Scientist: The target is the archaeal ribonuclease VapC.

Target sequence: MARYYADTYALVEILRGNPSYERYASEELVTSEFNLLELAYALTRDYGKEKAVEILRMVRVFVAIIQPTDEDYAEASALRIGLKKQSRNLSLIDALGYVLAKRLKIPFLTGDREFKGLDGVEYVK

Starting binder: DEDEDEELAPTLEIALRLFRAFRRRFRRRAKKGDDFDDDDNDADARRYRRLARTVVRLWLALIRRKLRSRARR

Modelled complex:
């Protein structure tokens, strides 16, 4: 059973060995293919393409992948549109992860300041 | 040579972190029950073994590179 939805920020910090994330790395984690794509960008930038692929293969063993529905995509889009009108600028991928975490009834694990104070968020720096 | 060793070491460190975290999850599940009867437990055991093989492969690659570096001196 998944205990947290890990966004890209959380995955990067787990891979870096951030002590604040150590206890979360020991729990069952879920993410989406879209977060893995963002992670791939960060890994390619930092380690090059070959090592990024190797690390991604390890991450896929380490986390479970949730498949979004069309309703999840629409809900995430509506959330972002609404928050953008309030001058809060979430990416579509972050909005999707938040919606997915809500549907699974688990906390959204992130260190992105845009989520600080939002319901259902496990904010970790 | 030292740049190459440094680049491989971060990949091994990442592999070790993920392996230890997954091993703790697996041991926690085993301690709660004597038997892993459902398909989720079998899938986790396969994932654990795959990660362990990755760690061993990277560790051996690091050792081999260090031995080649010494032999060239």
């Amino acid at each position: 059973m998944a205990r947290y939805y890990a966004d890209t920020y959380a995955l990067v910090e787990i891979l870096r060995g951030n002590p604040s994330y150590e206890r979360y790395a020991s729990e069952e984690l879920v993410t989406s293919e879209f977060n893995l794509l963002e992670l791939a960008y960060a890994l390619t930038r930092d380690y090059g393409k070959e090592k990024a692929v190797e690390i991604l293969r390890m991450v896929r063993v380490f986390v479970a992948i949730i498949q979004p529905t069309d309703e999840d995509y629409a809900e995430a889009s509506a959330l972002r549109i609404g928050l953008k009108k309030q001058s809060r600028n979430l990416s579509l991928i972050d909005a999707l992860g938040y919606v997915l975490a809500k549907r699974l009834k688990i906390p959204f694990l992130t260190g992105d300041r845009e989520f600080k104070g939002l319901d259902g968020v496990e904010y970790v720096k | 040579d030292e740049d190459e060793d440094e680049e491989l070491a971060p990949t091994l460190e990442i592999a070790l972190r993920l392996f230890r975290a997954f091993r703790r999850r697996f041991r926690r599940r085993a301690k709660k029950g004597d038997d892993f009867d459902d398909d989720d437990n079998d899938a986790d055991a396969r994932r654990y073994r795959r990660l362990a093989r990755t760690v061993v492969r990277l560790w051996l690659a690091l050792i081999r590179r260090k031995l080649r570096s010494r032999a060239r001196r």

Colleague: Every structure and outcome here is computed rather than measured, so read each effect on binding as a prediction.

Scientist: Would a candidate with the binder changes E7->A, T11->L, F22->L and T54->I be preferred over the starting design?

Colleague: Yes, it is predicted to bind better, and it becomes the running best. In the binder's first helix, T11 only grazes target K51, E54 and M58, whereas L11 rests against all of them and I55. Nearby, A7 brushes target K51 much as E7 does. Further along, L22 has less contact with target F62 than the phenylalanine, and binder I14 loses target Y47. In the second helix, I54 keeps the threonine's contact with target M58. Leucine at 11 plausibly covers this largely nonpolar patch better, but the changes come together, so none can take the credit.

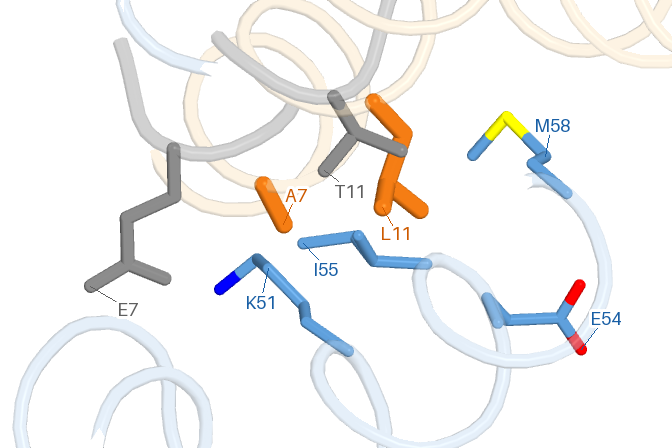
T11->L and E7->A beside target K51, E54, I55 and M58, with old side chains gray, new ones orange and target residues blue. Only one of the repeated predictions is pictured each time, with dashes for its possible hydrogen bonds; the text follows the consensus of the predictions, so the two can differ.

Scientist: Is a candidate with P10->Y, R17->E, A21->L and L22->I likely to gain or lose affinity?

Colleague: Likely to lose a great deal. No reliable bound arrangement emerges, so only the old contacts can guide us. Binder P10 lies against target Y47, R17 hydrogen-bonds to the backbone of target L15, A21 nestles against target A25 and F62, and L22 skims that same F62. Reversing the charge at 17 or crowding position 21 could be responsible.

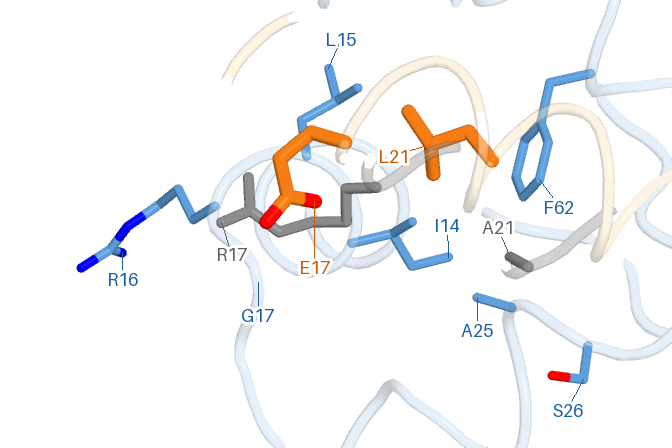
R17->E and A21->L, overlaid on the earlier pose, near target L15, G17, A25 and F62.

Scientist: Is the binder improved by R17->N and R47->Q?

Colleague: It appears not; predicted binding worsens sharply. N17 keeps the hydrogen bond to target L15 but loses contact with target G17. In the second helix, Q47 hydrogen-bonds to the backbone of target V61, where the arginine simply leans on that residue. Binder I14 even gains target L15 and Y47, and binder R24 meets target E22. These contacts don't explain the drop, though removing two positive charges may matter on a surface with several glutamates.

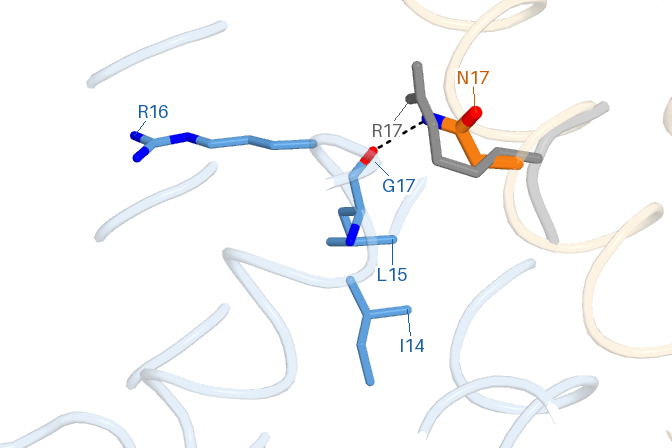
R17->N beside target I14, L15, R16 and G17.

Scientist: Give a verdict on A21->Y: tighter, looser or the same binding?

Colleague: Much looser, by prediction. The alanine's methyl group fits against target A25 and F62, while the tyrosine candidate cannot be placed with confidence. As this is the only change, the likely reading is that the first helix lies too close to the target here to admit a large ring.

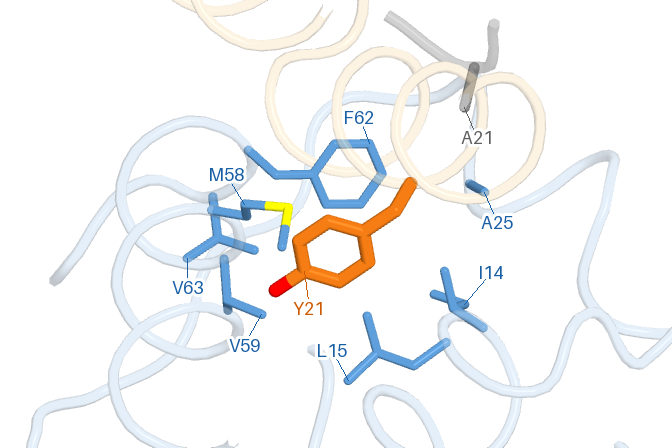
A21->Y, overlaid on the earlier pose, among target L15, A25, M58 and F62.

Scientist: L51->M: good idea or bad idea for binding?

Colleague: Good idea; predicted affinity rises, and M51 joins the running best. Both side chains reach from the second helix to target M58 and V61. Methionine is unbranched and more flexible, so it may fit that surface more comfortably. Binder R47 also gains a hydrogen bond to the backbone of target V63, so part of the benefit could be indirect.

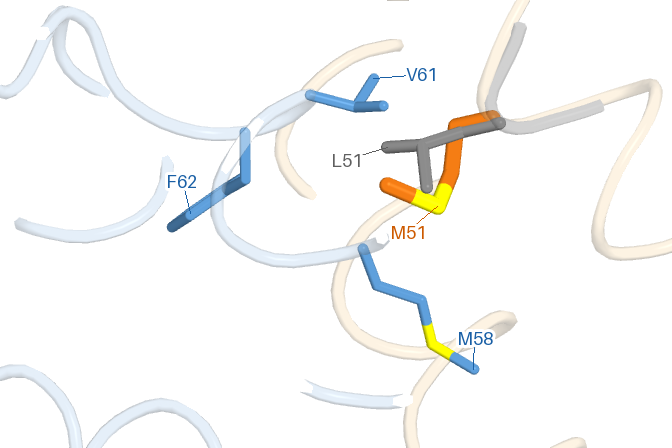
L51->M beside target M58, V61 and F62.

Scientist: Does the binder hold the target better with L11->M, R17->Y, R24->H and L58->V?

Colleague: No, it is predicted to do far worse, with no dependable complex to inspect. In the running best, L11 covers the patch around target I55, R17 engages target L15 through G17, R24 forms a salt bridge with target E22, and second-helix L58 just reaches target M58. Tyrosine and mostly neutral histidine would give up the arginines' charges, which is one possible cause.

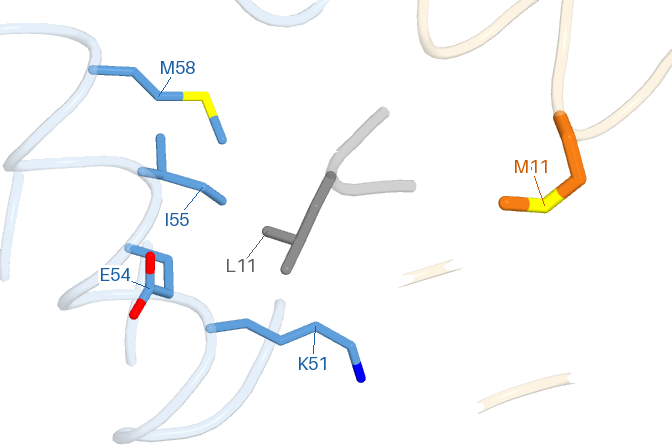
L11->M, overlaid on the earlier pose, near target K51, E54, I55 and M58.

Scientist: Would a candidate with I14->L, R17->H, A21->S and R47->E be preferred over the running best?

Colleague: No, the running best is expected to bind far better, and the candidate's placement is uncertain. Before the changes, binder I14 touches target I55, A21 sits against target A25 and F62, and the arginines hydrogen-bond to the target backbone, R17 at L15 and R47 at V61 and V63. A glutamate side chain cannot donate hydrogen bonds to backbone carbonyls, which makes R47->E a suspect, though it isn't isolated.

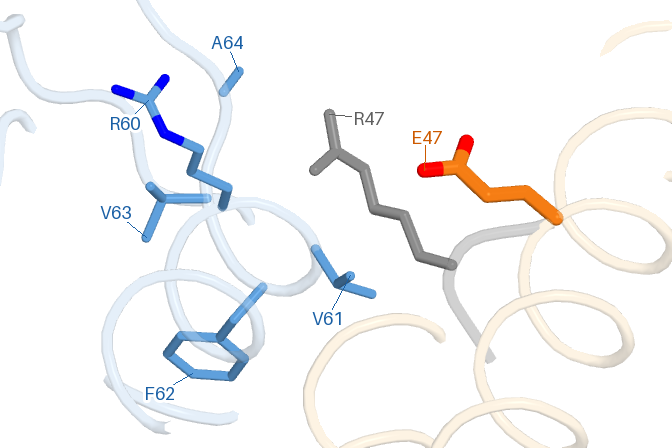
R47->E, overlaid on the earlier pose, near target V61, F62, V63 and A64.

Scientist: With M51 now in place, is A21->Y likely to gain or lose affinity?

Colleague: Likely to lose it, by a wide margin. The snug contact of binder A21 with target A25 and F62 again gives way to an unresolved complex. Methionine on the other helix apparently does nothing to make room for the ring.

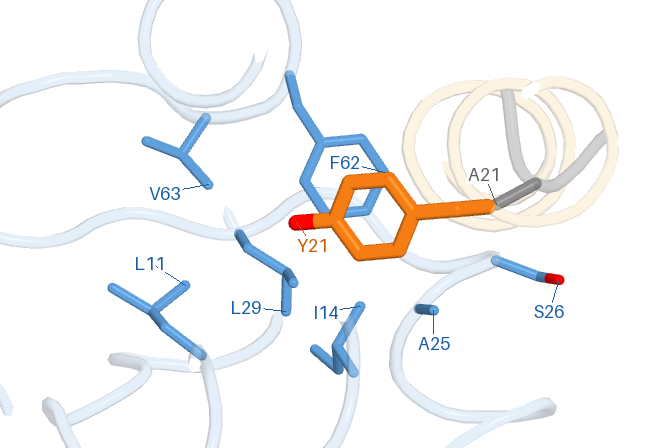
A21->Y, overlaid on the earlier pose, among target A25, S26, L29 and F62.

Scientist: Is the binder improved by L18->A, R24->H, R29->Y and L58->D?

Colleague: It appears not; computed binding is much worse, and no trustworthy arrangement is found. Binder L18 lies against target L15, M58 and F62, a hydrophobic cluster that alanine would struggle to reach. Binder R24 and R29 form salt bridges with target E22 and E28 respectively, which their replacements would probably lose. Aspartate at binder position 58 also brings a charge near target M58. Any of these could hurt.

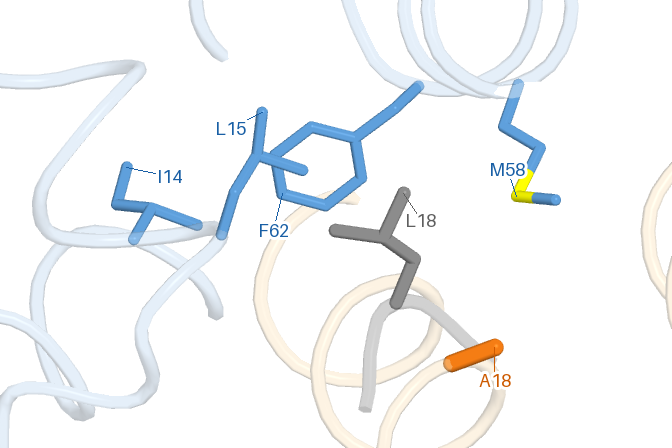
L18->A, overlaid on the earlier pose, near target I14, L15, M58 and F62.

Scientist: What is the verdict on A15->L, L18->P, R25->Q and I54->V: tighter, looser or the same?

Colleague: Far looser in the prediction, with the new contacts unknown. Binder A15, L18 and I54 all touch target M58, so its surroundings are reshaped at once. Proline at 18 may also disrupt the first helix, since it lacks the backbone hydrogen that helical bonding needs. Binder R25 hydrogen-bonds to the backbone of target A25 and E27, which the shorter glutamine might not reach.

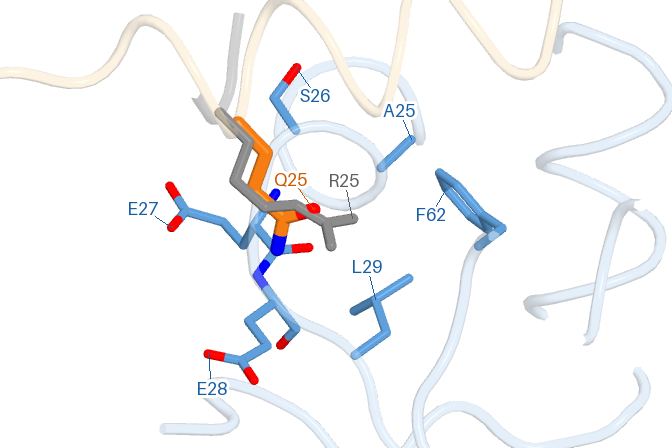
R25->Q, overlaid on the earlier pose, near target A25, S26, E27 and E28.

Scientist: A21->Y with R29->K: good idea or bad idea?

Colleague: Bad idea; predicted binding drops steeply, leaving no clear docking position. Lysine retains the charge that binder R29 uses to pair with target E28. Tyrosine alone already produces a loss like this, so crowding near target A25 and F62 is the simpler explanation.

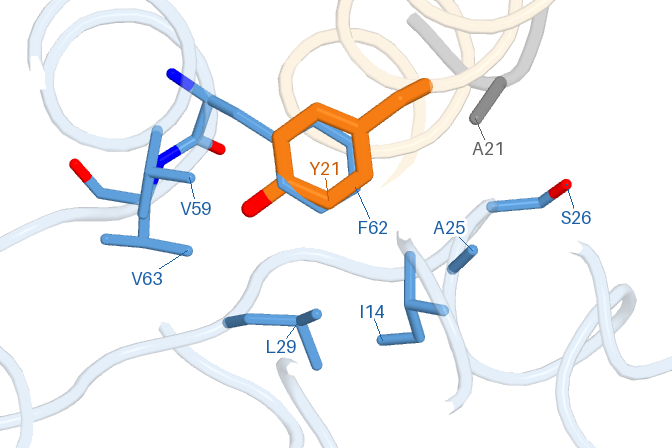
A21->Y, overlaid on the earlier pose, among target I14, A25, L29 and F62.

Scientist: Does the binder do better with L18->I, A21->M, L22->A and R25->E?

Colleague: No, modelled binding is much worse, and the complex is too uncertain to read. Binder L18, A21 and L22 all contact target F62, and these changes alter the shape or size of each. Binder R25 lies along target E27 and E28, where a glutamate would probably be repelled. Both fit and charge may contribute.

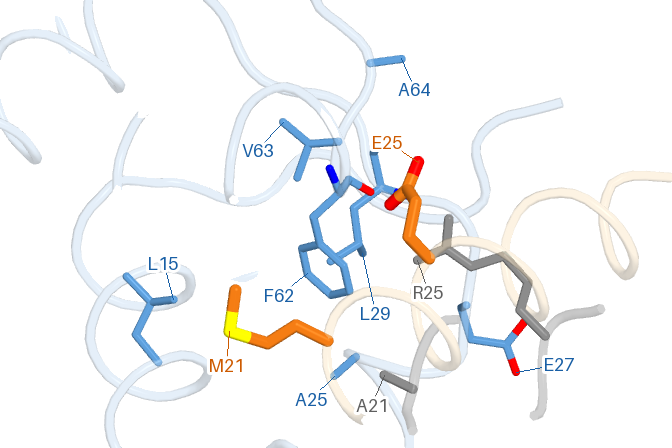
R25->E and A21->M, overlaid on the earlier pose, near target A25, E27 and F62.

Scientist: Would R17->Y, A21->H, L22->V and M51->F together be preferred for engaging the target?

Colleague: No, the predictions strongly favor the running best and give this candidate no settled placement. Rings replace binder R17 beside target L15 through G17, A21 beside target A25 and F62, and M51 beside target M58 and V61. Valine also shortens binder position 22's reach toward target F62. Crowding at 21 would fit the earlier results, but the causes cannot be separated.

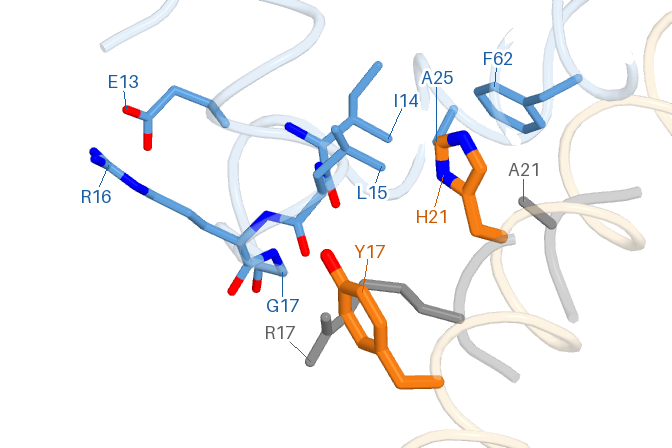
R17->Y and A21->H, overlaid on the earlier pose, near target L15, G17, A25 and F62.

Scientist: Assess A21->Y with R28->K: is it likely to gain or lose affinity?

Colleague: Likely to lose heavily, with no credible bound structure. Binder R28 forms a salt bridge with target E27 and a hydrogen bond to the backbone of target S26, and lysine could preserve at least the charge pairing. The tyrosine facing target A25 and F62 is probably enough to explain the loss, so this says little about K28.

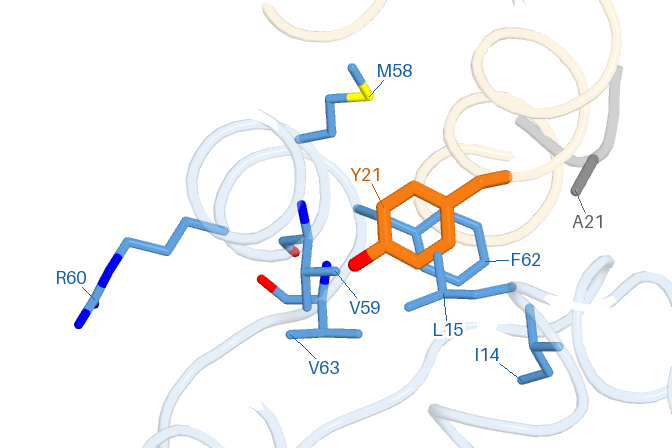
A21->Y, overlaid on the earlier pose, among target L15, M58, V59 and F62.

Scientist: Is the binder improved by L58->F?

Colleague: It appears not; predicted binding is about the same, so the running best keeps its leucine. Binder F58 makes fuller contact with target M58 than L58 does, but binder L11 and A15 both lose that methionine. The ring seems to trade contacts with its neighbors for no net gain.

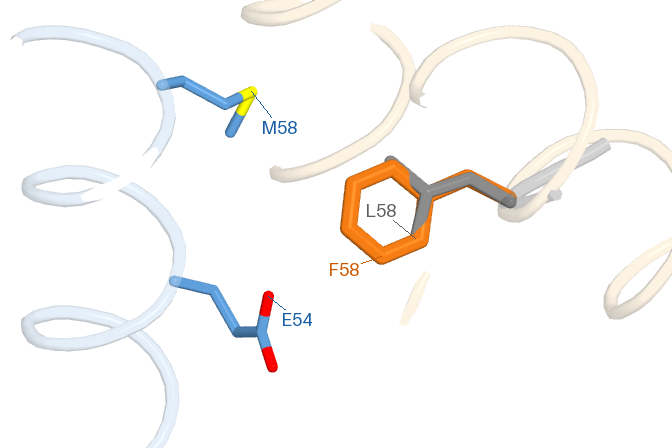
L58->F beside target E54 and M58.

Scientist: And the verdict on P10->L with R28->K: tighter, looser or the same?

Colleague: Tighter, as modelled, and both changes enter the running best. Here P10 only grazes target Y47, while L10 settles against it, and leucine generally suits a helix better. K28 keeps the salt bridge to target E27, loses the hydrogen bond to target S26 and gains contact with target M1, as does binder R29. Meanwhile, binder L11 loses target K51, and binder R25 loses target E28. Covering the tyrosine is a plausible source of the gain, but neither change is tried alone.

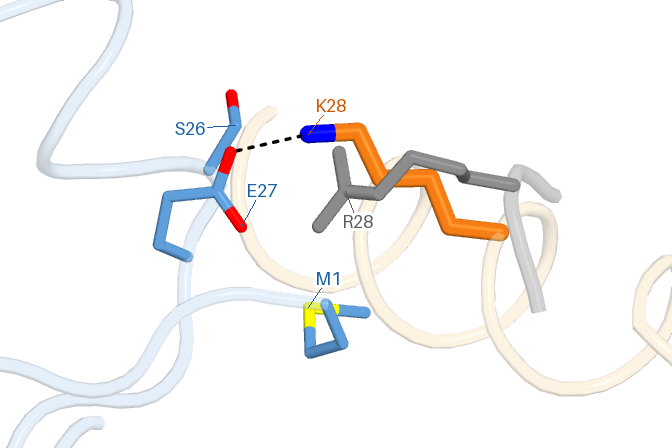
R28->K beside target M1, S26 and E27.

Scientist: Which design is the best overall?

Colleague: That last candidate, which carries E7->A, P10->L, T11->L, F22->L, R28->K, L51->M and T54->I. It is predicted to bind far better than the start, with a confidently modelled interface.

Final binder: DEDEDEALALLLEIALRLFRALRRRFRKRAKKGDDFDDDDNDADARRYRRMARIVVRLWLALIRRKLRSRARR

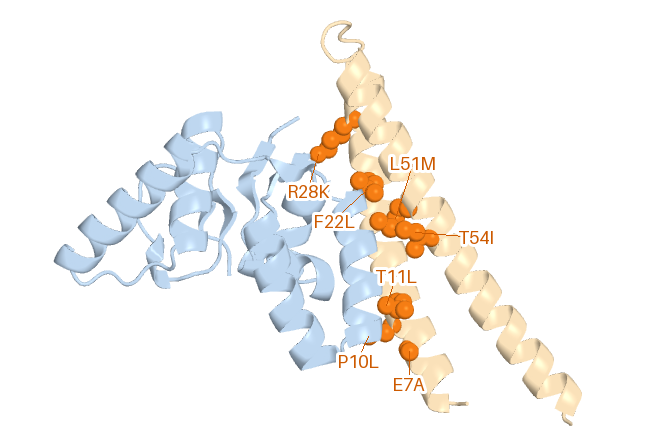
The whole final complex, with the target pale blue, the binder pale orange and side chains that differ from the start as orange spheres.

Scientist: So what does this target want from a binder?

Colleague: The predictions favor a well-fitted nonpolar center. Binder L11, I14, A15, L18, M51 and I54 gather around target M58, while binder L18, A21 and L22 meet target F62, and binder L10 covers target Y47. The clearest evidence comes from single changes in the binder: methionine is preferred to leucine at 51, and alanine is strongly preferred to tyrosine at 21, which probably needs to stay small.

Around that center, they favor long, positively charged side chains. Binder R24, K28, R29 and R57 pair with target E22, E27, E28 and E54 respectively, and binder R17, R25 and R47 hydrogen-bond to the target's backbone.

They argue most directly against bulk at binder position 21. They also discourage replacing L18, removing the rim's positive charges or adding acidic residues to the binding face, though that evidence comes only from combined changes. Extra size at binder position 58 brings no predicted benefit.